# Substitutions in a minibinder against a YceI-like protein

The target was a lipid/polyisoprenoid-binding YceI-like domain-containing protein from Alphaproteobacteria.

Target sequence: MTRLLLAASAALLTATAAQAEPVNFEFDKSHTLIEASWDHQGYSTQRLQFTDYDGTLSLDLETPANSTVDITFNLIDGFWVGAHQERFIGHLNSDDFFETEANPTAHFVATGFETEDGETGTMTGDLTMNGMTNPVSLDVTLNQVGETRDGATKLGFTATGSLLRSEWDMGFAVPFVSDEISLFISTEVTAAQ

Starting binder: MTERERQKAILREMLEAAAGEPLSDEDVDYNFDRAEKLPEFDELLAAFEKGLDDPDAPERLRAIAERNPDNYFLVILVEVALNAIERRRR

Computed backbone of the complex, before any changes:
């Protein structure tokens, strides 16, 4: 009798442990900010927002290593920089920066996820832009888990990191325009139905 | 020493004077390879090189930027040259 109860308990635990799988999420673009920033000659911090993106957010909160993040940024008309846009957009499109005629997209593919608490961690990935691919690391915080009015899971994330633009052949005027680019992402994502 | 090597040395002096610190060979080389293709680059370096002794050098540098207002890298280099002259006159 005792050995049968232990075997049943082990089978139940094994069966329940096999249920986790990733869930597809979509960006709430009205509540998503993807921003790069840098120092300009010590006078100011300049900021660039990426406004045209899409891709895969297949997230497994129980086993983050099973997640897939694969985002394409369309750079043609996909920048926001505030006032005086036409001159600065022209520079961003040039061969000093993104060279968007030849490289109309940037692409991020996650390569790893690490967390000790399930709420903060590191996402590593390969960033392709200006025709070159280099690794980037982002510090990610899961800010909140909730539901929409219709019962879909809703998640809030903040991600931060940095890169050296010279690694993508964008190193003109270093160090007067900083080589270090700070990355800031704040997003709400909703489970796709 | 070739003319290209001479110009690169002048650019290094300009960049380092404005930065207030030494720059790596990689940063100087990268900037030079882009900058030598710019309109009026020779004039920019000449104005900088004479800038400690020529009180009109800042006006010549500003005129380069005024003729090329949409060339962001050239405008940045004019600003760097102006800062380099100011720091060296101290």
């Amino acid at each position: 009798m005792t050995r049968l109860l232990l075997a049943a308990s082990a089978a139940l635990l094994t069966a329940t442990a096999a249920q986790a799988e990733p869930v597809n999420f979509e960006f709430d673009k009205s509540h998503t900010l993807i921003e790069a920033s840098w120092d300009h000659q010590g006078y100011s911090t300049q900021r660039l927002q990426f406004t045209d993106y899409d891709g895969t957010l297949s997230l497994d909160l129980e086993t983050p290593a099973n997640s897939t993040v694969d985002i394409t940024f369309n750079l043609i008309d996909g920048f926001w920089v505030g006032a005086h846009q036409e001159r600065f957009i022209g520079h961003l499109n040039s061969d000093d920066f993104f060279e968007t005629e030849a490289n109309p997209t940037a692409h991020f593919v996650a390569t790893g996820f690490e967390t000790e608490d399930g709420e903060t961690g590191t996402m590593t990935g390969d960033l392709t832009m200006n025709g070159m691919t280099n690794p980037v690391s982002l510090d990610v915080t899961l800010n909140q888990v909730g539901e929409t009015r219709d019962g879909a899971t809703k998640l809030g994330f903040t991600a931060t990191g940095s890169l050296l633009r010279s690694e993508w052949d964008m190193g003109f005027a270093v160090p007067f325009v900083s080589d270090e680019i700070s990355l800031f992402i704040s997003t709400e994502v909703t489970a796709a139905q | 020493m070739t003319e290209r090597e001479r110009q690169k040395a002048i650019l290094r002096e300009m960049l380092e004077a404005a930065a207030g610190e030494p720059l790596s060979d990689e940063d100087v080389d990268y900037n030079f390879d882009r900058a030598e293709k710019l309109p009026e680059f020779d004039e920019l370096l000449a104005a900088f090189e004479k800038g400690l002794d020529d009180p009109d050098a800042p006006e010549r540098l500003r005129a380069i930027a005024e003729r090329n207002p949409d060339n962001y890298f050239l405008v940045i280099l004019v600003e760097v040259a102006l800062n380099a002259i100011e720091r060296r006159r101290r």

All structures and binding effects are computed estimates and would need confirming by experiment.

## S24P + F73N

In silico, S24P + F73N improved affinity over the starting design and became the incumbent, the best design so far. In binder helix 5, Phe73 had rested against target Phe172 and Ala173. Asn73 kept the Phe172 contact and hydrogen-bonded to target Asp96, while binder Ala35 and Leu77 also settled against Phe172. A small amide may suit this partly polar site, although loop residue 24, which had no lasting target contact, could also have contributed.

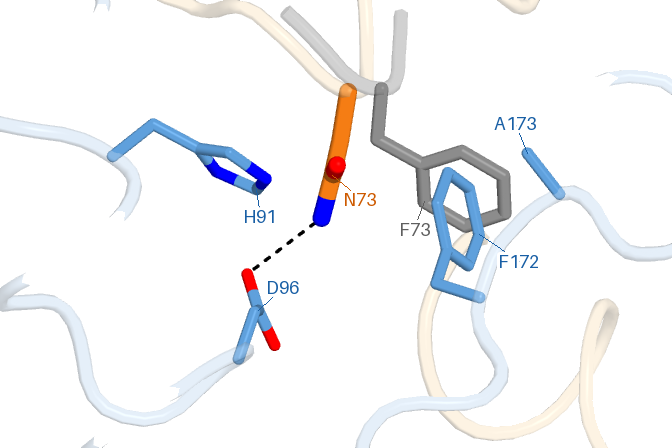
F73N beside target His91, Asp96, Phe172 and Ala173, with the old side chain gray, the new one orange and target residues blue. These views use one predicted model apiece and draw its polar contacts as dashes; some don't hold up in repeat predictions, and the text doesn't count them.

## N31M + L77A

With N31M + L77A, the binder likely ranked far below the incumbent, and no reliable complex emerged. Asn31, in binder helix 2, had hydrogen-bonded to the backbone of target Ala173 and Val174, which methionine cannot readily do. Alanine also removed much of the side chain with which binder Leu77 met target Phe172. Either loss could have been responsible.

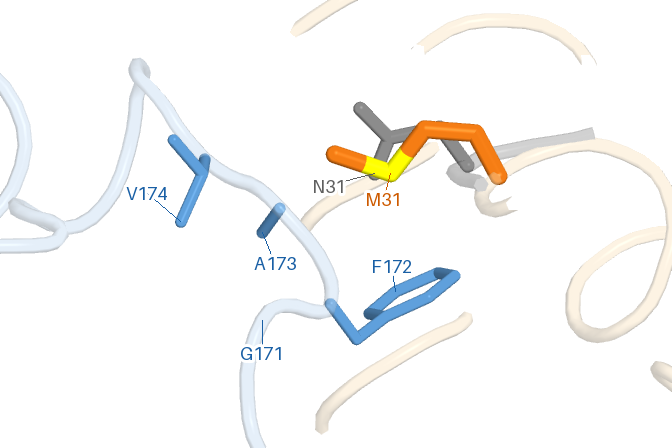
N31M beside target Gly171, Phe172, Ala173 and Val174.

## L23Y + D27I + E79R

With L23Y + D27I + E79R, predicted association deteriorated sharply, leaving the binding mode uncertain. Binder Leu23 had lain against target Pro175, Asp27 had grazed target Val174, and Glu79 had hydrogen-bonded to target Gln41. The effects of added bulk, lost polarity and reversed charge could not be separated.

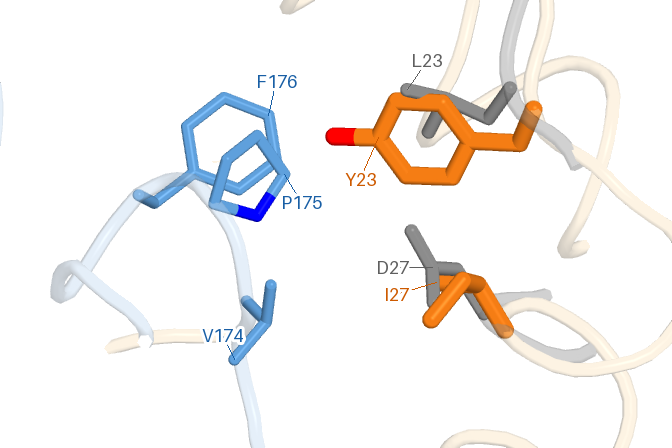
L23Y and D27I beside target Val174, Pro175 and Phe176.

## R34Y + N73W

Introduced into the binder, R34Y + N73W was a setback for predicted binding. In helix 2, Tyr34 hydrogen-bonded to target Asp96 but forfeited the salt bridge from Arg34 to target Asp169. Binder Trp73 spread across target His91, Phe97, Phe172, Ala173 and Val177, and bonded to the Asp96 backbone. The broader packing apparently failed to compensate for the lost charge pair.

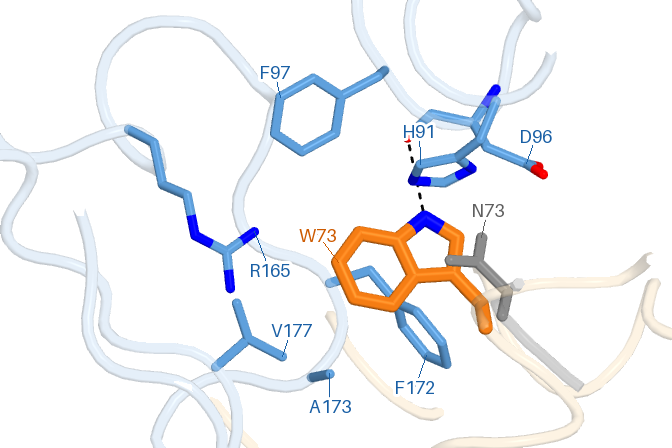
N73W among target His91, Asp96, Phe97, Phe172, Ala173 and Val177.

## N31D + A35D

The computed verdict on N31D + A35D was strongly detrimental, and the binder could not be placed with confidence. Both sites lay in binder helix 2, where Asn31 had bonded to the target backbone and Ala35 had contacted target Phe172. Two carboxylates beside an aromatic ring may have been too costly to shield from water, though neither was tested alone.

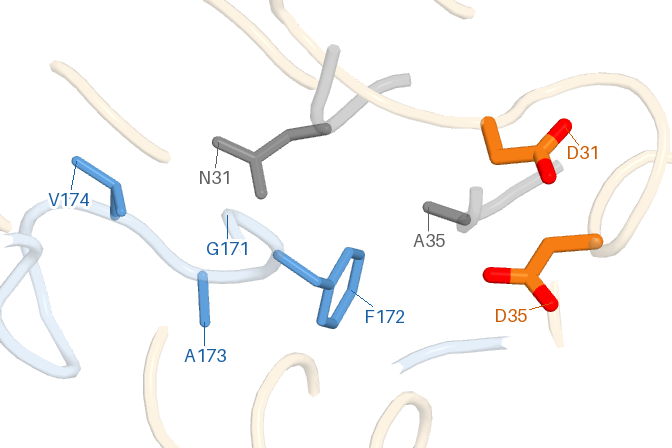
N31D and A35D, overlaid on the earlier design's pose, beside target Gly171, Phe172, Ala173 and Val174.

## I76T + L77E

Under I76T + L77E, modelled affinity moved steeply downward. In binder helix 5, Ile76 had lightly touched target His40, Gln41, Ala173 and Val177, whereas Thr76 brushed only Gln41 and Ala173. Glu77 still met target Phe172, but put a charge where leucine had been. This face of the helix probably needed to remain nonpolar.

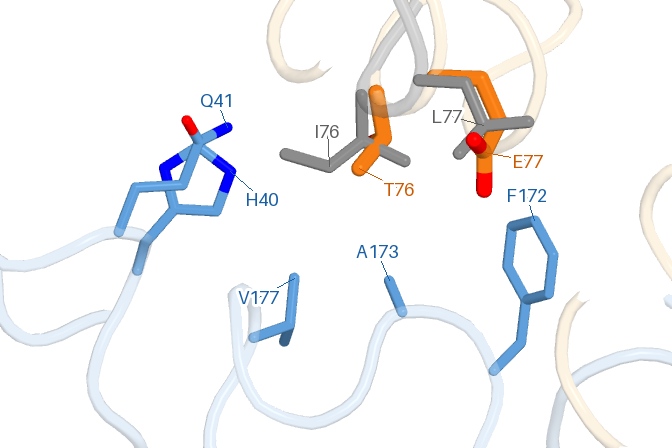
I76T and L77E near target His40, Gln41, Phe172, Ala173 and Val177.

## R34M + Y72Q + E79V

In silico, the affinity of R34M + Y72Q + E79V declined greatly relative to the incumbent. Binder Met34 retained contact with target Phe172 but could not form a salt bridge with Asp169. Binder Gln72 lay against target Arg87 and His91 without reaching Phe88 as the tyrosine had, and Val79 lost the hydrogen bond to target Gln41. The losses may have accumulated.

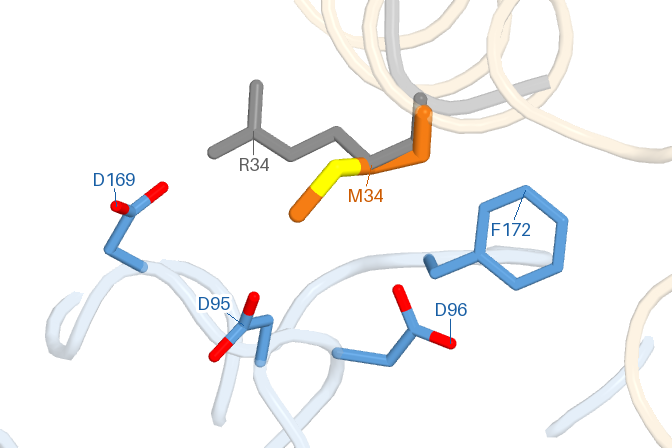
R34M beside target Asp95, Asp96, Asp169 and Phe172.

## A19N + D27Q

With A19N + D27Q, the binder likely ranked above the incumbent in affinity, and both substitutions were carried forward. In helix 1, Asn19 contacted target Phe176 as alanine had. Binder Asp27 had only skimmed target Val174, whereas Gln27 lay against it and hydrogen-bonded to its backbone. The longer, neutral amide offered a plausible explanation, although it was not isolated.

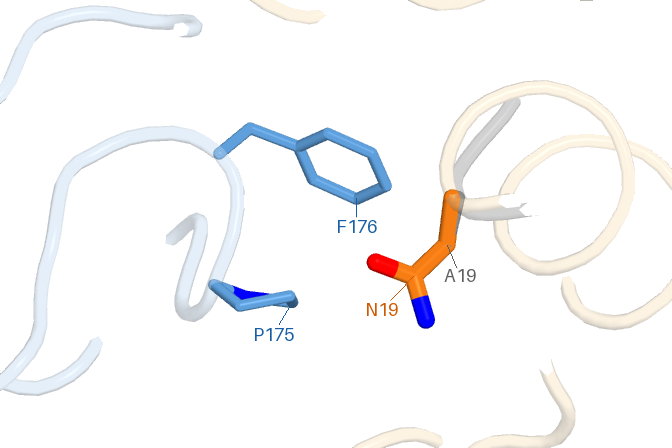
A19N beside target Pro175 and Phe176.

## Q27M + L38D

With Q27M + L38D, predicted association deteriorated. Binder Met27 contacted target Val174 and Pro175 but gave up the backbone hydrogen bond. In the binder loop after helix 2, Asp38 lost the faint contact of leucine with target Phe172. The result was consistent with a preference for an amide at 27, a nonpolar residue at 38, or both.

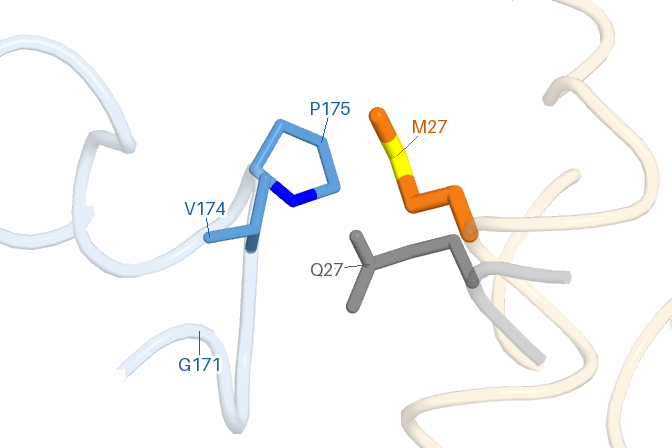
Q27M beside target Gly171, Val174 and Pro175.

## N31D + L38F + V80I

N31D + L38F + V80I was an improvement for predicted binding and became the incumbent. Binder Asp31 lay against target Phe172 and kept a backbone hydrogen bond to Ala173, though not to Val174. Binder Phe38 still only grazed Phe172, Ile80 preserved the contact with target Phe176, and Ile76 now reached Phe172. Fuller nonpolar packing may have helped. Aspartate was evidently tolerated at 31, suggesting that the earlier collapse involved A35D or the acidic Asp27 then present.

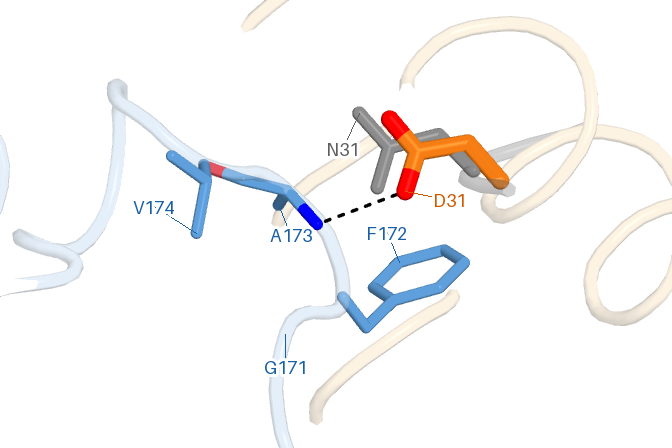
N31D beside target Gly171, Phe172, Ala173 and Val174.

## R88M + R90Q

The computed verdict on R88M + R90Q was inconsequential, and the incumbent stood. Neither C-terminal binder position engaged the target before or after substitution. Binder Asn73 lost its hydrogen bond to target Asp96 without evident cost, so that bond alone was unlikely to explain any advantage of asparagine.

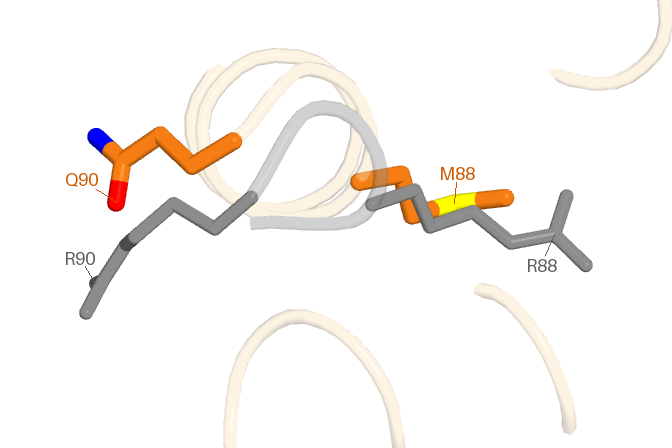
R88M and R90Q, with no target residue close enough to draw.

## K50T + P58V + A63G

Under K50T + P58V + A63G, modelled affinity did not move appreciably, and the substitutions were not kept. These sites in binder helices 3 and 4 made no persistent target contact in either form. The bond from binder Asn73 to target Asp96 again disappeared.

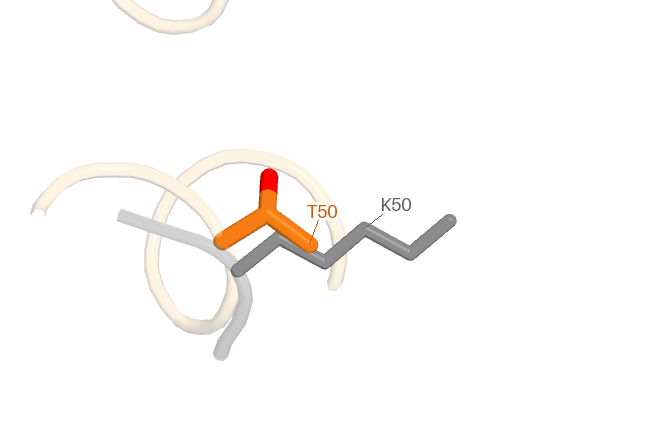
K50T, with no target residue near enough to show.

## N19G + N73V

In silico, the affinity of N19G + N73V declined relative to the incumbent. Lacking a side chain, binder Gly19 scarcely reached target Phe176. Binder Val73 retained target Phe172 but left Asp96, and Ala35 lost contact with Phe172. New salt bridges from binder Arg34 and Lys37 to target Asp96 and Asp95, respectively, apparently did not offset the thinner packing.

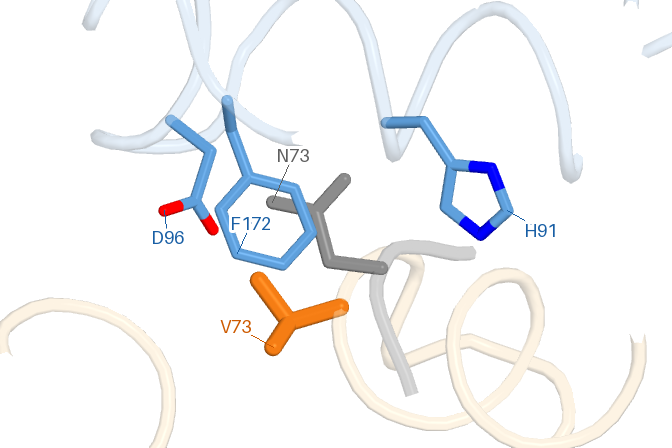
N73V beside target His91, Asp96 and Phe172.

## A9I + L52E

With A9I + L52E, the binder likely ranked alongside the incumbent, which was retained. Both positions, in binder helices 1 and 3, stayed clear of the target. Binder Asn73 once more released its bond to target Asp96 with no apparent penalty.

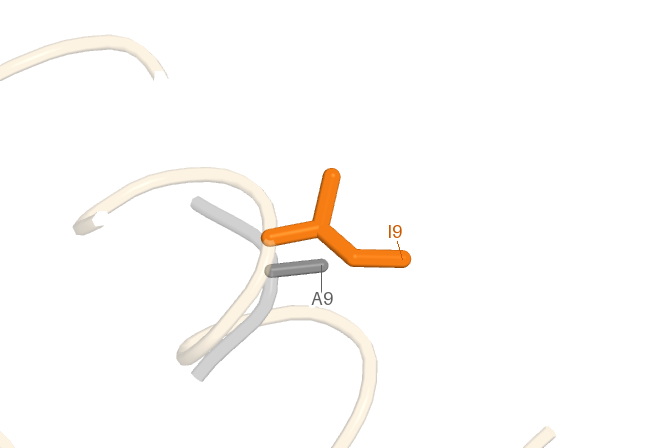
A9I, with no target residue within drawing range.

## F32L + A63G + R90Q

With F32L + A63G + R90Q, predicted association seemed to hold, and the incumbent remained. None of these binder positions formed a lasting target contact, even though residue 32 directly followed the interface residue Asp31 in helix 2.

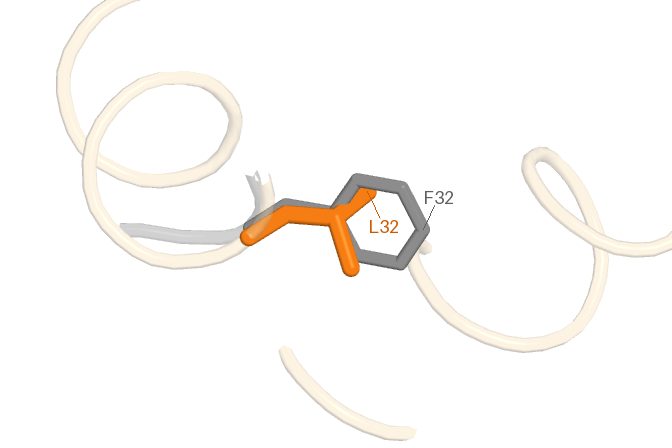
F32L, with no target residue close enough to display.

## L23H + F38D + N73D

L23H + F38D + N73D was a setback for predicted binding. Binder His23 reached target Phe176, where leucine had skimmed Val174 and Pro175, but Asp38 lost touch with target Phe172. Binder Asp73 preserved the packing of asparagine while placing a negative charge beside target Asp96, making repulsion a plausible contributor.

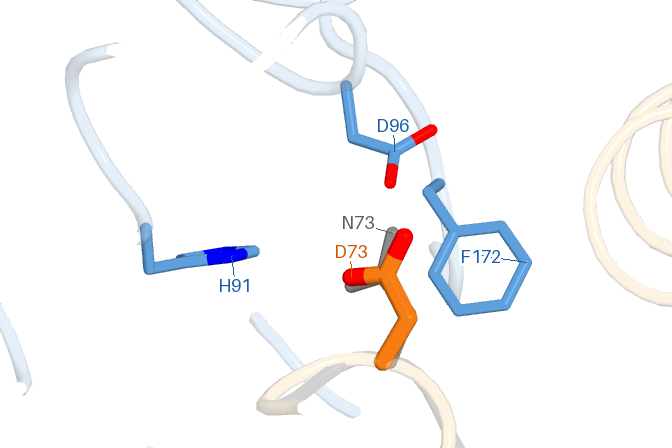
N73D beside target His91, Asp96 and Phe172.

## L23Y + F38A + N73A

The computed verdict on L23Y + F38A + N73A was strongly detrimental. Binder Tyr23 gained a hydrogen bond to the backbone of target Val174 and lay against Pro175 and Phe176. However, binder Ala38 no longer reached target Phe172, and Ala73 lost target Asp96. The truncations may have outweighed the gains, although tyrosine itself remained suspect because both variants containing it fared very poorly.

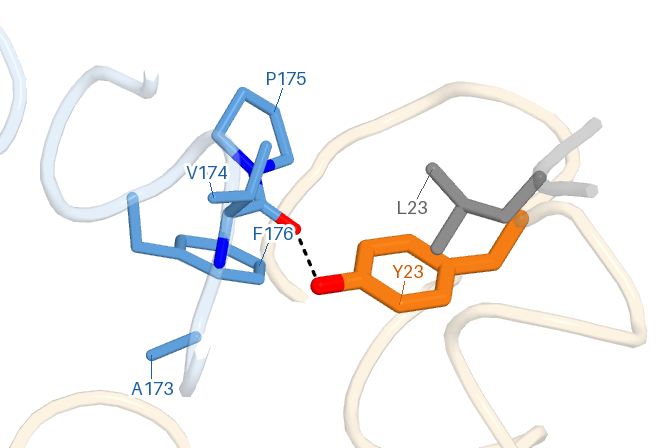
L23Y beside target Ala173, Val174, Pro175 and Phe176.

## L15Y + N73L + E79V

Under L15Y + N73L + E79V, modelled affinity moved downward. In binder helix 1, Tyr15 kept the contact with target Phe176. Binder Leu73 lay against target Asp96 and Phe172 but offered no polar group, while Val79 lost the hydrogen bond to target Gln41. Binder Ala35 also left Phe172, so both polar pairing and packing may have suffered.

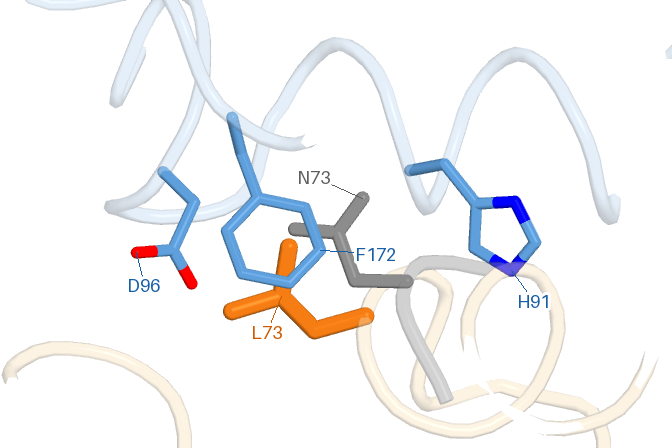
N73L beside target His91, Asp96 and Phe172.

## The final design and the target's preferences

The best design overall carried A19N + S24P + D27Q + N31D + L38F + F73N + V80I. It was predicted to bind far better than the starting design, with a confidently modelled interface.

Final binder: MTERERQKAILREMLEAANGEPLPDEQVDYDFDRAEKFPEFDELLAAFEKGLDDPDAPERLRAIAERNPDNYNLVILVEIALNAIERRRR

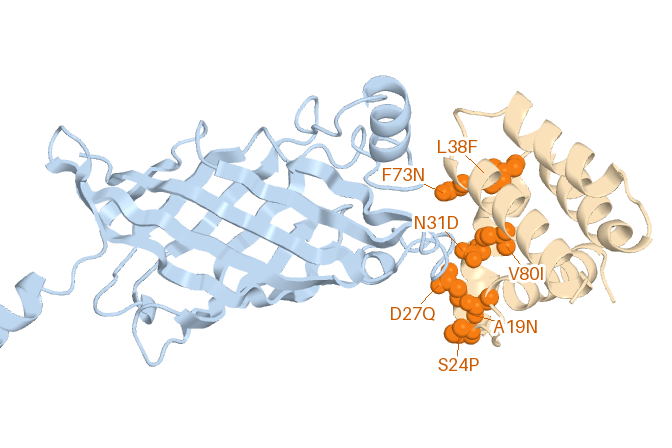
The final complex, with the target pale blue, the binder pale orange and side chains differing from the start as orange spheres.

The predictions favored enclosing the target loop from Asp169 to Val177, although grouped substitutions left individual contributions uncertain. Target Phe172 was surrounded by binder Tyr30, Asp31, Arg34, Ala35, Asn73, Ile76 and Leu77, with nonpolar side chains preferred at 35, 76, 77 and the more peripheral 38. Target Phe176 was covered by binder Leu15, Ala18, Asn19 and Ile80. The loop's backbone suited hydrogen-bonding side chains at binder positions 27, 30 and 31, with Gln27 ultimately bonding to target Gly171.

Around this core, the models favored binder Arg34 opposite target Asp169, a small neutral amide at 73 beside target Asp96, and Glu79 opposite target Gln41. Binder Tyr72 rested on target Arg87, Phe88 and His91, and binder Asp70 paired with Arg87.

The predictions argued against acidic residues at binder positions 35, 38, 73 and 77, against shrinking the side chains around the two target phenylalanines, and against trading polar partners for hydrophobic bulk. Variants altered only away from the interface offered no predicted gain.